# Mutating an antibody Fv against a Balneolales copper-binding protein

The target was a copper-binding protein from Balneolales.

Target sequence: MTHNRLLPLLLFAFLPFSFASCGEKEPAAADEVYEVRGRYLSTDMRGESISVVHETIPDVMNAMRMSLRIDDPTVSDGLQTGDVIRFDMVRTEAGWYARNIEVLPPETELDLPENLQDVGLPQ

Starting Fv, with heavy (HC) and light (LC) chains each numbered sequentially: VH: EVQLVESGGGLVQPGGSLRLSCATSGFDFDSYSESWVRQPPGKALEWLGFILSEFFLGTTEYSASVKGRFSISRDNSQSILYLQMNTLRAEDSATYYCARSYFPSTIIDYWGQGTSVTVSS VL: DIVMTQSPSSLAVSAGEKVTMSCKSSQSLYISRNKKSFLAWYQQKPGQSPKLLIYWDSTRYSGVPDRFTGSGSGTDFTLTINGVQAEDLAVYYCKQDLYPYTFGGGTKLELK

The predicted pose of the binder on its target:
Amino acid sequence: MTHNRLLPLLLFAFLPFSFASCGEKEPAAADEVYEVRGRYLSTDMRGESISVVHETIPDVMNAMRMSLRIDDPTVSDGLQTGDVIRFDMVRTEAGWYARNIEVLPPETELDLPENLQDVGLPQ
Amino acid sequence: EVQLVESGGGLVQPGGSLRLSCATSGFDFDSYSESWVRQPPGKALEWLGFILSEFFLGTTEYSASVKGRFSISRDNSQSILYLQMNTLRAEDSATYYCARSYFPSTIIDYWGQGTSVTVSS
Amino acid sequence: DIVMTQSPSSLAVSAGEKVTMSCKSSQSLYISRNKKSFLAWYQQKPGQSPKLLIYWDSTRYSGVPDRFTGSGSGTDFTLTINGVQAEDLAVYYCKQDLYPYTFGGGTKLELK
Repeated sequence: MTHNRLLPLLLFAFLPFSFASCGEKEPAAADEVYEVRGRYLSTDMRGESISVVHETIPDVMNAMRMSLRIDDPTVSDGLQTGDVIRFDMVRTEAGWYARNIEVLPPETELDLPENLQDVGLPQ
Repeated sequence: EVQLVESGGGLVQPGGSLRLSCATSGFDFDSYSESWVRQPPGKALEWLGFILSEFFLGTTEYSASVKGRFSISRDNSQSILYLQMNTLRAEDSATYYCARSYFPSTIIDYWGQGTSVTVSS
Repeated sequence: DIVMTQSPSSLAVSAGEKVTMSCKSSQSLYISRNKKSFLAWYQQKPGQSPKLLIYWDSTRYSGVPDRFTGSGSGTDFTLTINGVQAEDLAVYYCKQDLYPYTFGGGTKLELK
């Protein structure tokens, strides 16, 4: 993955003395965790993913609407469309997951572009 | 070497349909997001939509100009991106590019060579 | 949708000269958390597909010569080429990186 800049950072840490062992592969990166804020839109019918409109995640993702897997279907219990949330966006070997979802005060100002400000709100 | 190669362009009548393909190589297709961008002859670039990587469940978004008429899909097993174009109009005549987004998903860093679509009676 | 307006539509300069071109957005592209405006510049040479030059208002993409400089913030942006060379003949497009993504109309650079 060319966009996996965190993995090259690990390579920079080891590169001068990088693993010269023949046949040895670079070990899997530790899970990367990014704190994300956004507005909850929906959970899919099987409870396997959520849709959110989220703030820009520095050096990772622009603000956008997206879907993201959850690996514990109960983490979205009680969420309502329009809730302002924070969650951990976790990169694992199996992919990206939303974890540790918490509802924030509804008056929390999200730093969203104008065209995304009202996504998930009535009207 | 990262490569994106569009195909499937041609002449089509108004109201018709056409499916474009974008064959990719040289990168882990499943981990990237892709866009379609078009350029009418002698005119500016126009972003049409994106499809996020499998990690984000292939979420799609479209520009207002094509929403409801065009759809983007991906075949991760073959590393191919598709653009299905329906209800074509004369103003859809353009060179169509597939493009790879740099991670994060919005900065386009590699473009294909383009395929030409002409909508004419 | 955010409208991107580029000016001039074309300009002609002599090799070695300094060139500036403008891109204006109908809404602010500045994101406070990032302290960046989400604006990119692309170069399209005749008969070629576009290439990324600059992203996040001023960050130069890898391999882009340092004669290319992006500046500005919010709604007003400038691409500067310090010492134009023959290979810089192209149309230059700005693109805003907020939803939905939109391009400017382009500025065509010609050499005399």

All structures and binding effects described here were computed rather than measured.

## 1. LC K36M

LC K36M improved predicted binding, and the mutant became the template. Neither lysine nor methionine at this CDR-L1 position made a steady contact with the target. Removing a positive charge may have helped indirectly, but the contacts did not explain the gain.

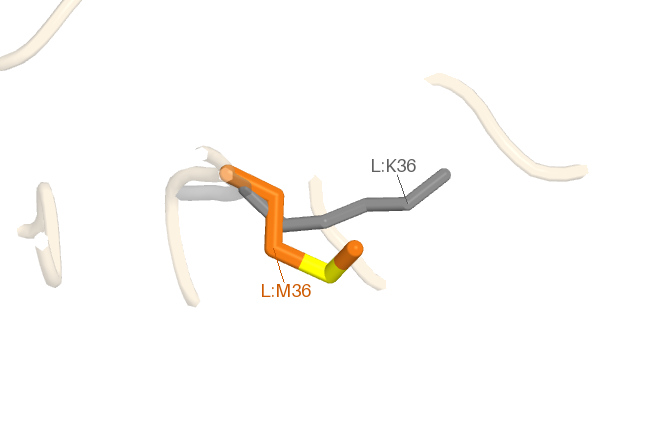
LC K36M, with the old side chain gray and the new one orange; target residues, blue in the close-ups, are too distant to appear here. Dashes in these pictures mark polar contacts in a single prediction; a bond that most other predictions lack is treated as absent in the text.

## 2. HC S105D, LC I31V and LC F38L

Together, HC S105D, LC I31V and LC F38L were computed to be unfavorable, and the template was kept. In CDR-H3, Ser105 had grazed target Val60, Met61 and Asn62; aspartate no longer reached Asn62, and neighboring HC Pro104 lost its contact with target Met61.

Both CDR-L1 side chains became smaller. Position 31 switched from target Pro113 to Thr56, while position 38 kept target Asn62 but lost Thr56. Thinner packing or the new charge could have caused the decline.

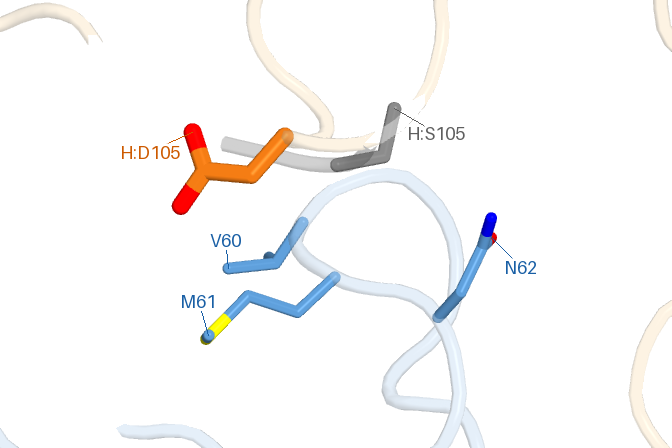
HC S105D beside target Val60, Met61 and Asn62.

## 3. HC E34M

Predicted binding was essentially unchanged by HC E34M, which was not carried forward. This CDR-H1 position had no steady target partner as either glutamate or methionine, which probably explains why losing its charge mattered so little.

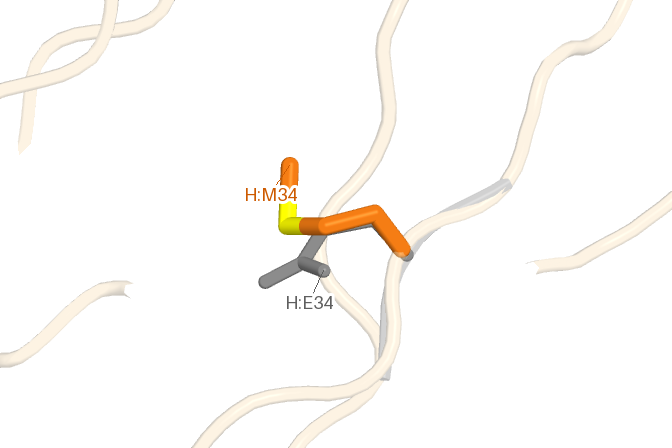
HC E34M, with no target residue near enough to be drawn.

## 4. HC P104R, LC Q27R and LC R33T

With HC P104R, LC Q27R and LC R33T, the modelled interface deteriorated sharply, and the mutant was dropped. It could not be placed reliably on the target, leaving only the old contacts as clues.

In CDR-H3, Pro104 had rested against target Val60 and Met61, a nonpolar surface that seems ill suited to a long, charged arginine. In CDR-L1, Gln27 had only brushed target Glu114. LC Arg33, although near the like charge of target Arg37, had made a backbone hydrogen bond to target Asp111 and a salt bridge with target Glu55. Threonine cannot replace that bridge, but the blame could not be assigned to any one mutation.

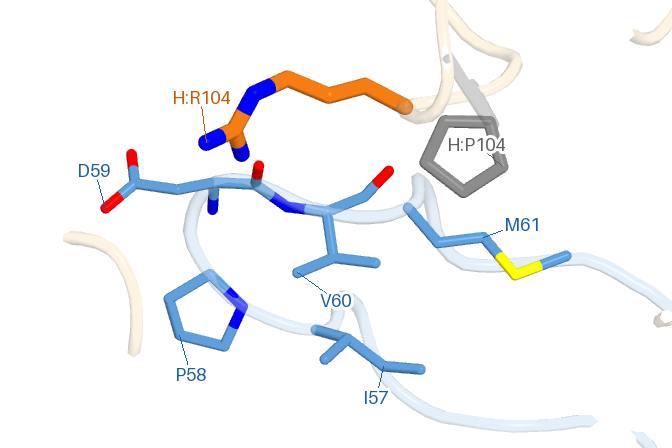
HC P104R laid onto the template's pose, beside target Ile57 through Met61.

## 5. HC I107Q

HC I107Q was computed to be about neutral, so isoleucine stayed. Neither side chain at this CDR-H3 position engaged the target steadily. HC Pro104 lost its packing against target Met61, apparently at little cost.

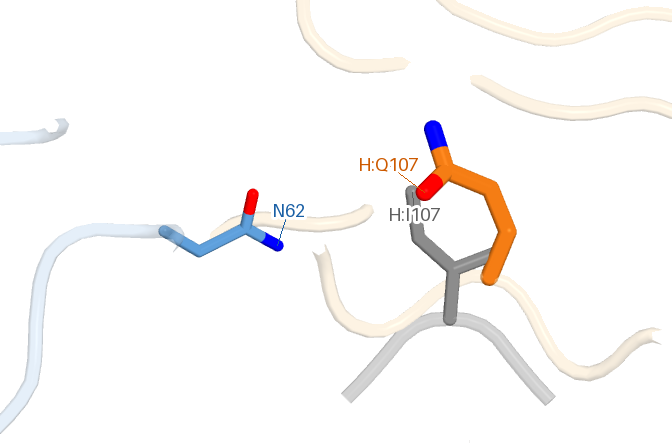
HC I107Q near target Asn62.

## 6. HC S105D

On its own, HC S105D had a strongly negative predicted effect and was discarded. The CDR-H3 serine had lightly touched target Val60, Met61 and Asn62, whereas the mutant gave no trustworthy model of the complex.

A carboxylate is costly to shield from water, and this one would have faced a partly nonpolar loop that also carries target Asp59. That mismatch is a plausible cause. The contacts did not explain why the same mutation did less harm in mutant 2.

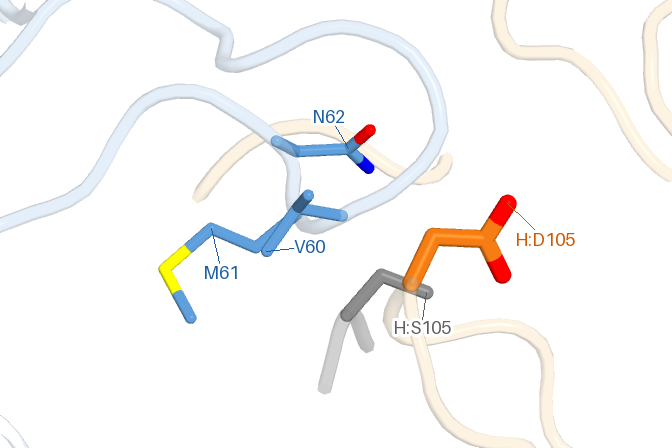
HC S105D with target Val60, Met61 and Asn62.

## 7. HC F103Q, HC S105D and LC L98M

The mutant carrying HC F103Q, HC S105D and LC L98M was predicted to bind more weakly, and the template stood. In CDR-H3, Phe103 had skimmed target Val60, Arg91 and Trp96, of which glutamine reached only Val60. HC Asp105 kept serine's light contacts, and Met98 in CDR-L3 lay against target Pro113 as leucine had.

Elsewhere, target Thr56 exchanged LC Asn34 for LC Ile31 as a packing partner. The aspartate was the likeliest culprit given its effect alone, although the loss was again smaller in combination.

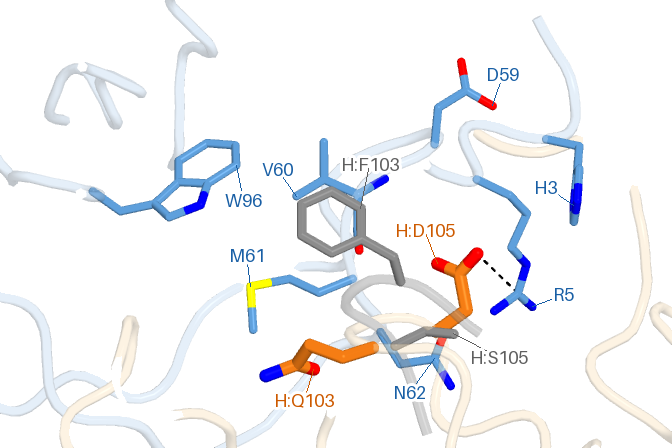
HC S105D and F103Q among target residues including Val60, Met61, Asn62 and Trp96.

## 8. LC Y99N

LC Y99N left predicted binding about the same and was not adopted. Like tyrosine, asparagine at this CDR-L3 position made a backbone hydrogen bond to target Asn115 and leaned on target Leu116. A backbone bond needs no particular side chain, which may be why the ring was dispensable.

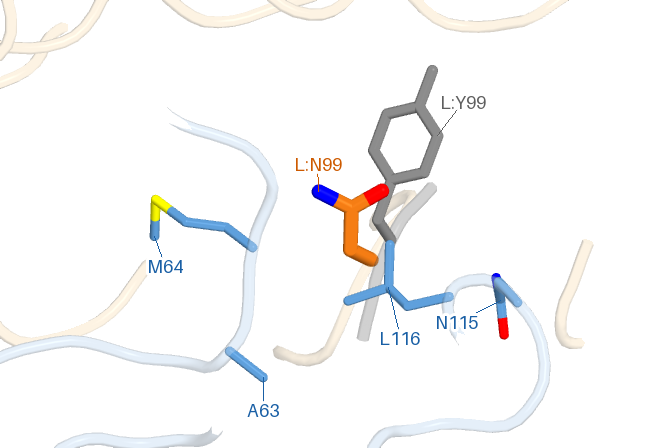
LC Y99N with target Ala63, Met64, Asn115 and Leu116.

## 9. HC F55L, HC F56Y and HC P104F

The combination of HC F55L, F56Y and P104F was computed to be highly unfavorable and was set aside. No dependable binding pose emerged.

In the template's CDR-H2, Phe55 had covered target Gly95 and Trp96, while Phe56 nestled among target Met61, Met66, Leu68 and Met89. Tyrosine would bring a polar hydroxyl into that greasy pocket. In CDR-H3, phenylalanine would replace a compact, rigid proline beside target Val60 and Met61. Either could have been disruptive, but this mutant did not separate the effects.

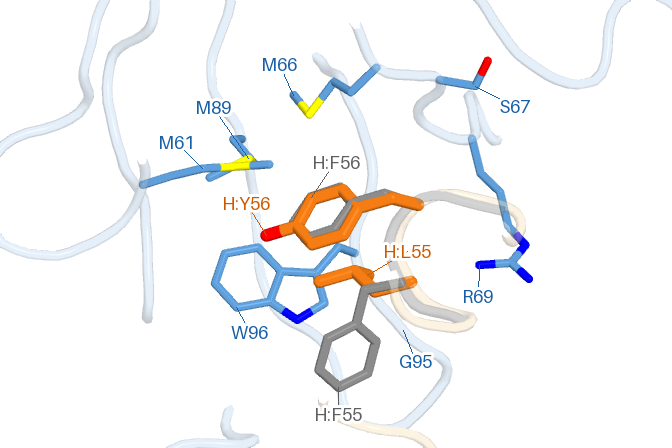
HC F56Y and F55L laid onto the template's pose, with target residues including Met61, Met66, Met89 and Trp96.

## 10. LC N34Q

The LC N34Q mutant was predicted to bind much more tightly and became the template, with LC K36M retained. In CDR-L1, Asn34 had rested against target Thr56. Glutamine instead hydrogen-bonded to both the backbone and the side chain of target Asp59, while LC Ile31 took up packing against target Thr56.

Glutamine carries the same amide as asparagine on a side chain one methylene longer. That extra reach probably brought it within bonding distance of the aspartate.

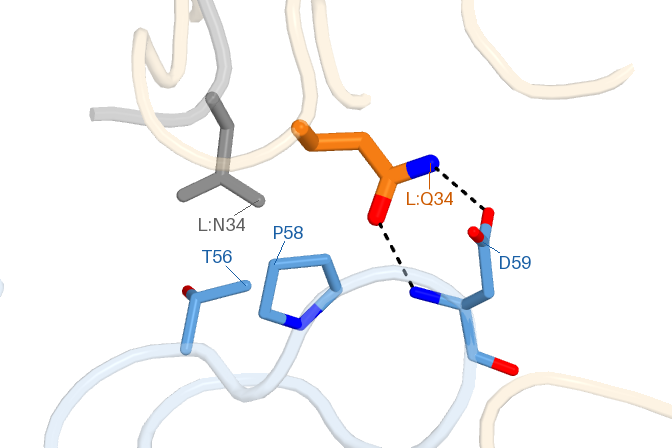
LC N34Q beside target Thr56, Pro58 and Asp59.

## 11. HC F56W

HC F56W greatly reduced predicted binding, so phenylalanine was retained. In this template, the CDR-H2 ring sat among target Met61, Met66, Leu68 and Trp96; with tryptophan, the Fv's placement became uncertain. Both residues are aromatic and largely nonpolar, so the pocket most likely could not accommodate the larger indole or satisfy its NH group.

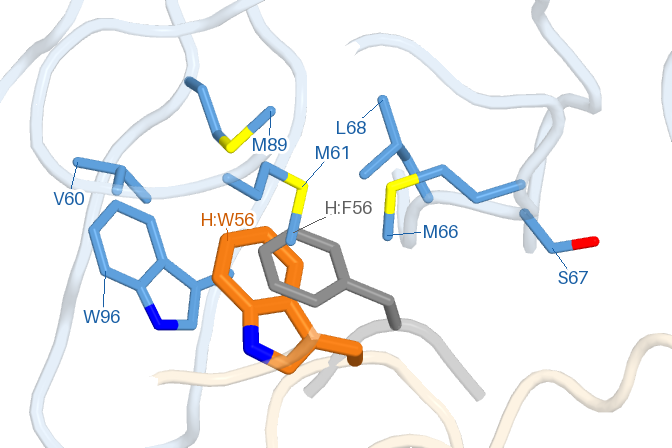
HC F56W amid target residues including Met61, Met66, Leu68, Met89 and Trp96.

## 12. HC L57R, HC P104R and HC S105G

The predicted effect of HC L57R, P104R and S105G was strongly negative, and the template did not change. The complex could not be modelled with confidence.

Beforehand, Leu57 in CDR-H2 had lain against target Ser67 and Arg69, where an arginine might be repelled. In CDR-H3, Pro104 had contacted target Met61, and Ser105 had just reached target Met64. As in mutants 4 and 9, a large loss accompanied replacement of the proline, though always alongside other mutations.

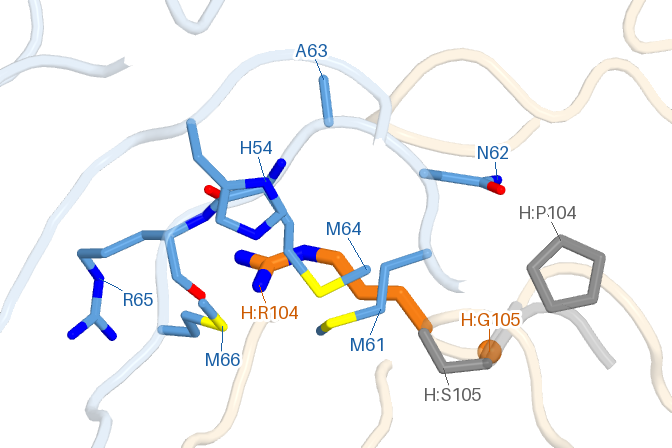
HC P104R and S105G laid onto the template's pose, near target His54 and Met61 through Met66.

## 13. HC S105T

With HC S105T, the modelled interface held roughly steady, and the mutation was not kept. Serine's glancing contact with target Met64 gave way to equally light ones with target Val60, Met61 and Asn62. Tolerance of this small, neutral residue suggested that aspartate's problem had been its charge.

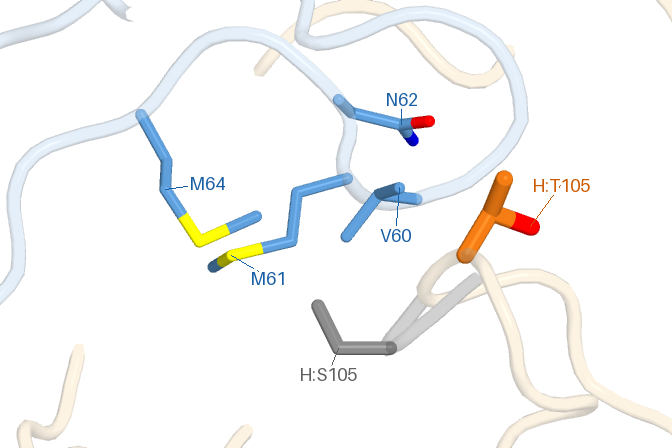
HC S105T with target Val60, Met61, Asn62 and Met64.

## 14. HC Y102F, HC S105G and LC T59N

HC Y102F, HC S105G and LC T59N were jointly computed to be favorable, and all three entered the template. In CDR-H3, Tyr102 had packed against target Leu9 and Ser105 had grazed target Met64, yet neither replacement made a steady contact. Position 59 in CDR-L2 had none before or after.

LC Gln34 gained packing against target Pro58, while HC Thr106 lost its hydrogen bond and packing with target Asn62. These shifts did not readily explain the gain. Glycine may have let CDR-H3 settle differently, but no single mutation could be credited.

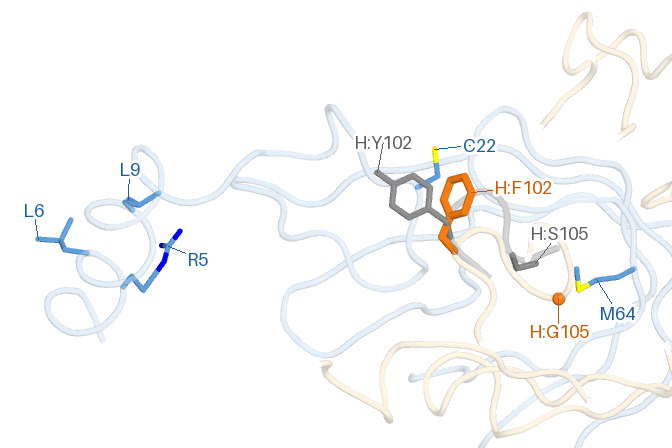
HC Y102F and S105G with target Arg5, Leu6, Leu9, Cys22 and Met64.

## 15. HC F55T

HC F55T made little difference to predicted binding, and the template was kept. In CDR-H2, Phe55 had lain across target Gly95 and Trp96. Threonine held on to Trp96 and added a backbone hydrogen bond to target Arg69. HC Leu57 also picked up target Leu68, while LC Gln34 lost target Pro58, so gains and losses may have cancelled.

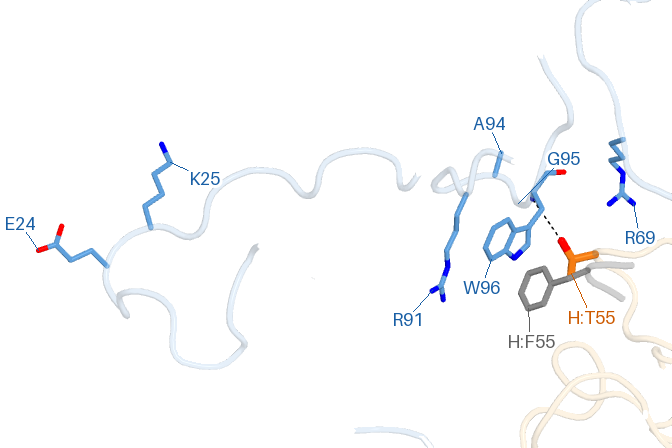
HC F55T near target residues including Arg69, Gly95 and Trp96.

## The final design

Mutant 14 was the best design overall: VH: EVQLVESGGGLVQPGGSLRLSCATSGFDFDSYSESWVRQPPGKALEWLGFILSEFFLGTTEYSASVKGRFSISRDNSQSILYLQMNTLRAEDSATYYCARSFFPGTIIDYWGQGTSVTVSS VL: DIVMTQSPSSLAVSAGEKVTMSCKSSQSLYISRQKMSFLAWYQQKPGQSPKLLIYWDSNRYSGVPDRFTGSGSGTDFTLTINGVQAEDLAVYYCKQDLYPYTFGGGTKLELK

It carried LC N34Q, K36M and T59N together with HC Y102F and S105G. Its interface was modelled with confidence, and it was predicted to bind much more tightly than the starting Fv.

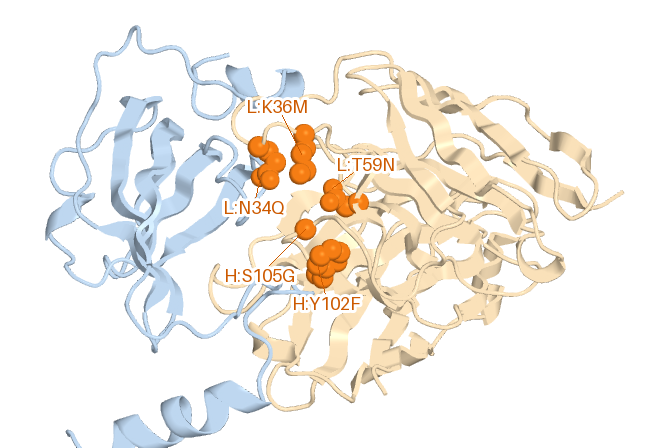
The final complex, with the target pale blue, the Fv pale orange and the side chains that differ from the start as orange spheres.

## What this target wants from a binder

The predictions favored a hydrophobic anchor in CDR-H2, with HC Phe56 seated among target Met61, Met66, Leu68, Met89 and Trp96. Nearby, HC Thr59 hydrogen-bonded to the backbone of target Ser67, and acidic HC Glu54 and Glu61 paired with target Arg69 and Arg65, respectively, although these three positions were never varied.

Along the target loop from Glu55 to Asn62, the clearest preference was for glutamine at LC 34, long enough to reach target Asp59. The best model also kept LC Arg33 paired with target Glu55, and LC Phe38, HC Phe103 and HC Pro104 packed along the loop. Small, uncharged residues suited HC 105, and methionine was favored over lysine at LC 36. HC 55 and LC 99 tolerated smaller polar side chains.

The predictions argued most directly against tryptophan at HC 56 and aspartate at HC 105. With less certainty, since the evidence came from combined mutations, they also discouraged tyrosine at HC 56, arginine at HC 57, and replacing HC Pro104 or LC Arg33.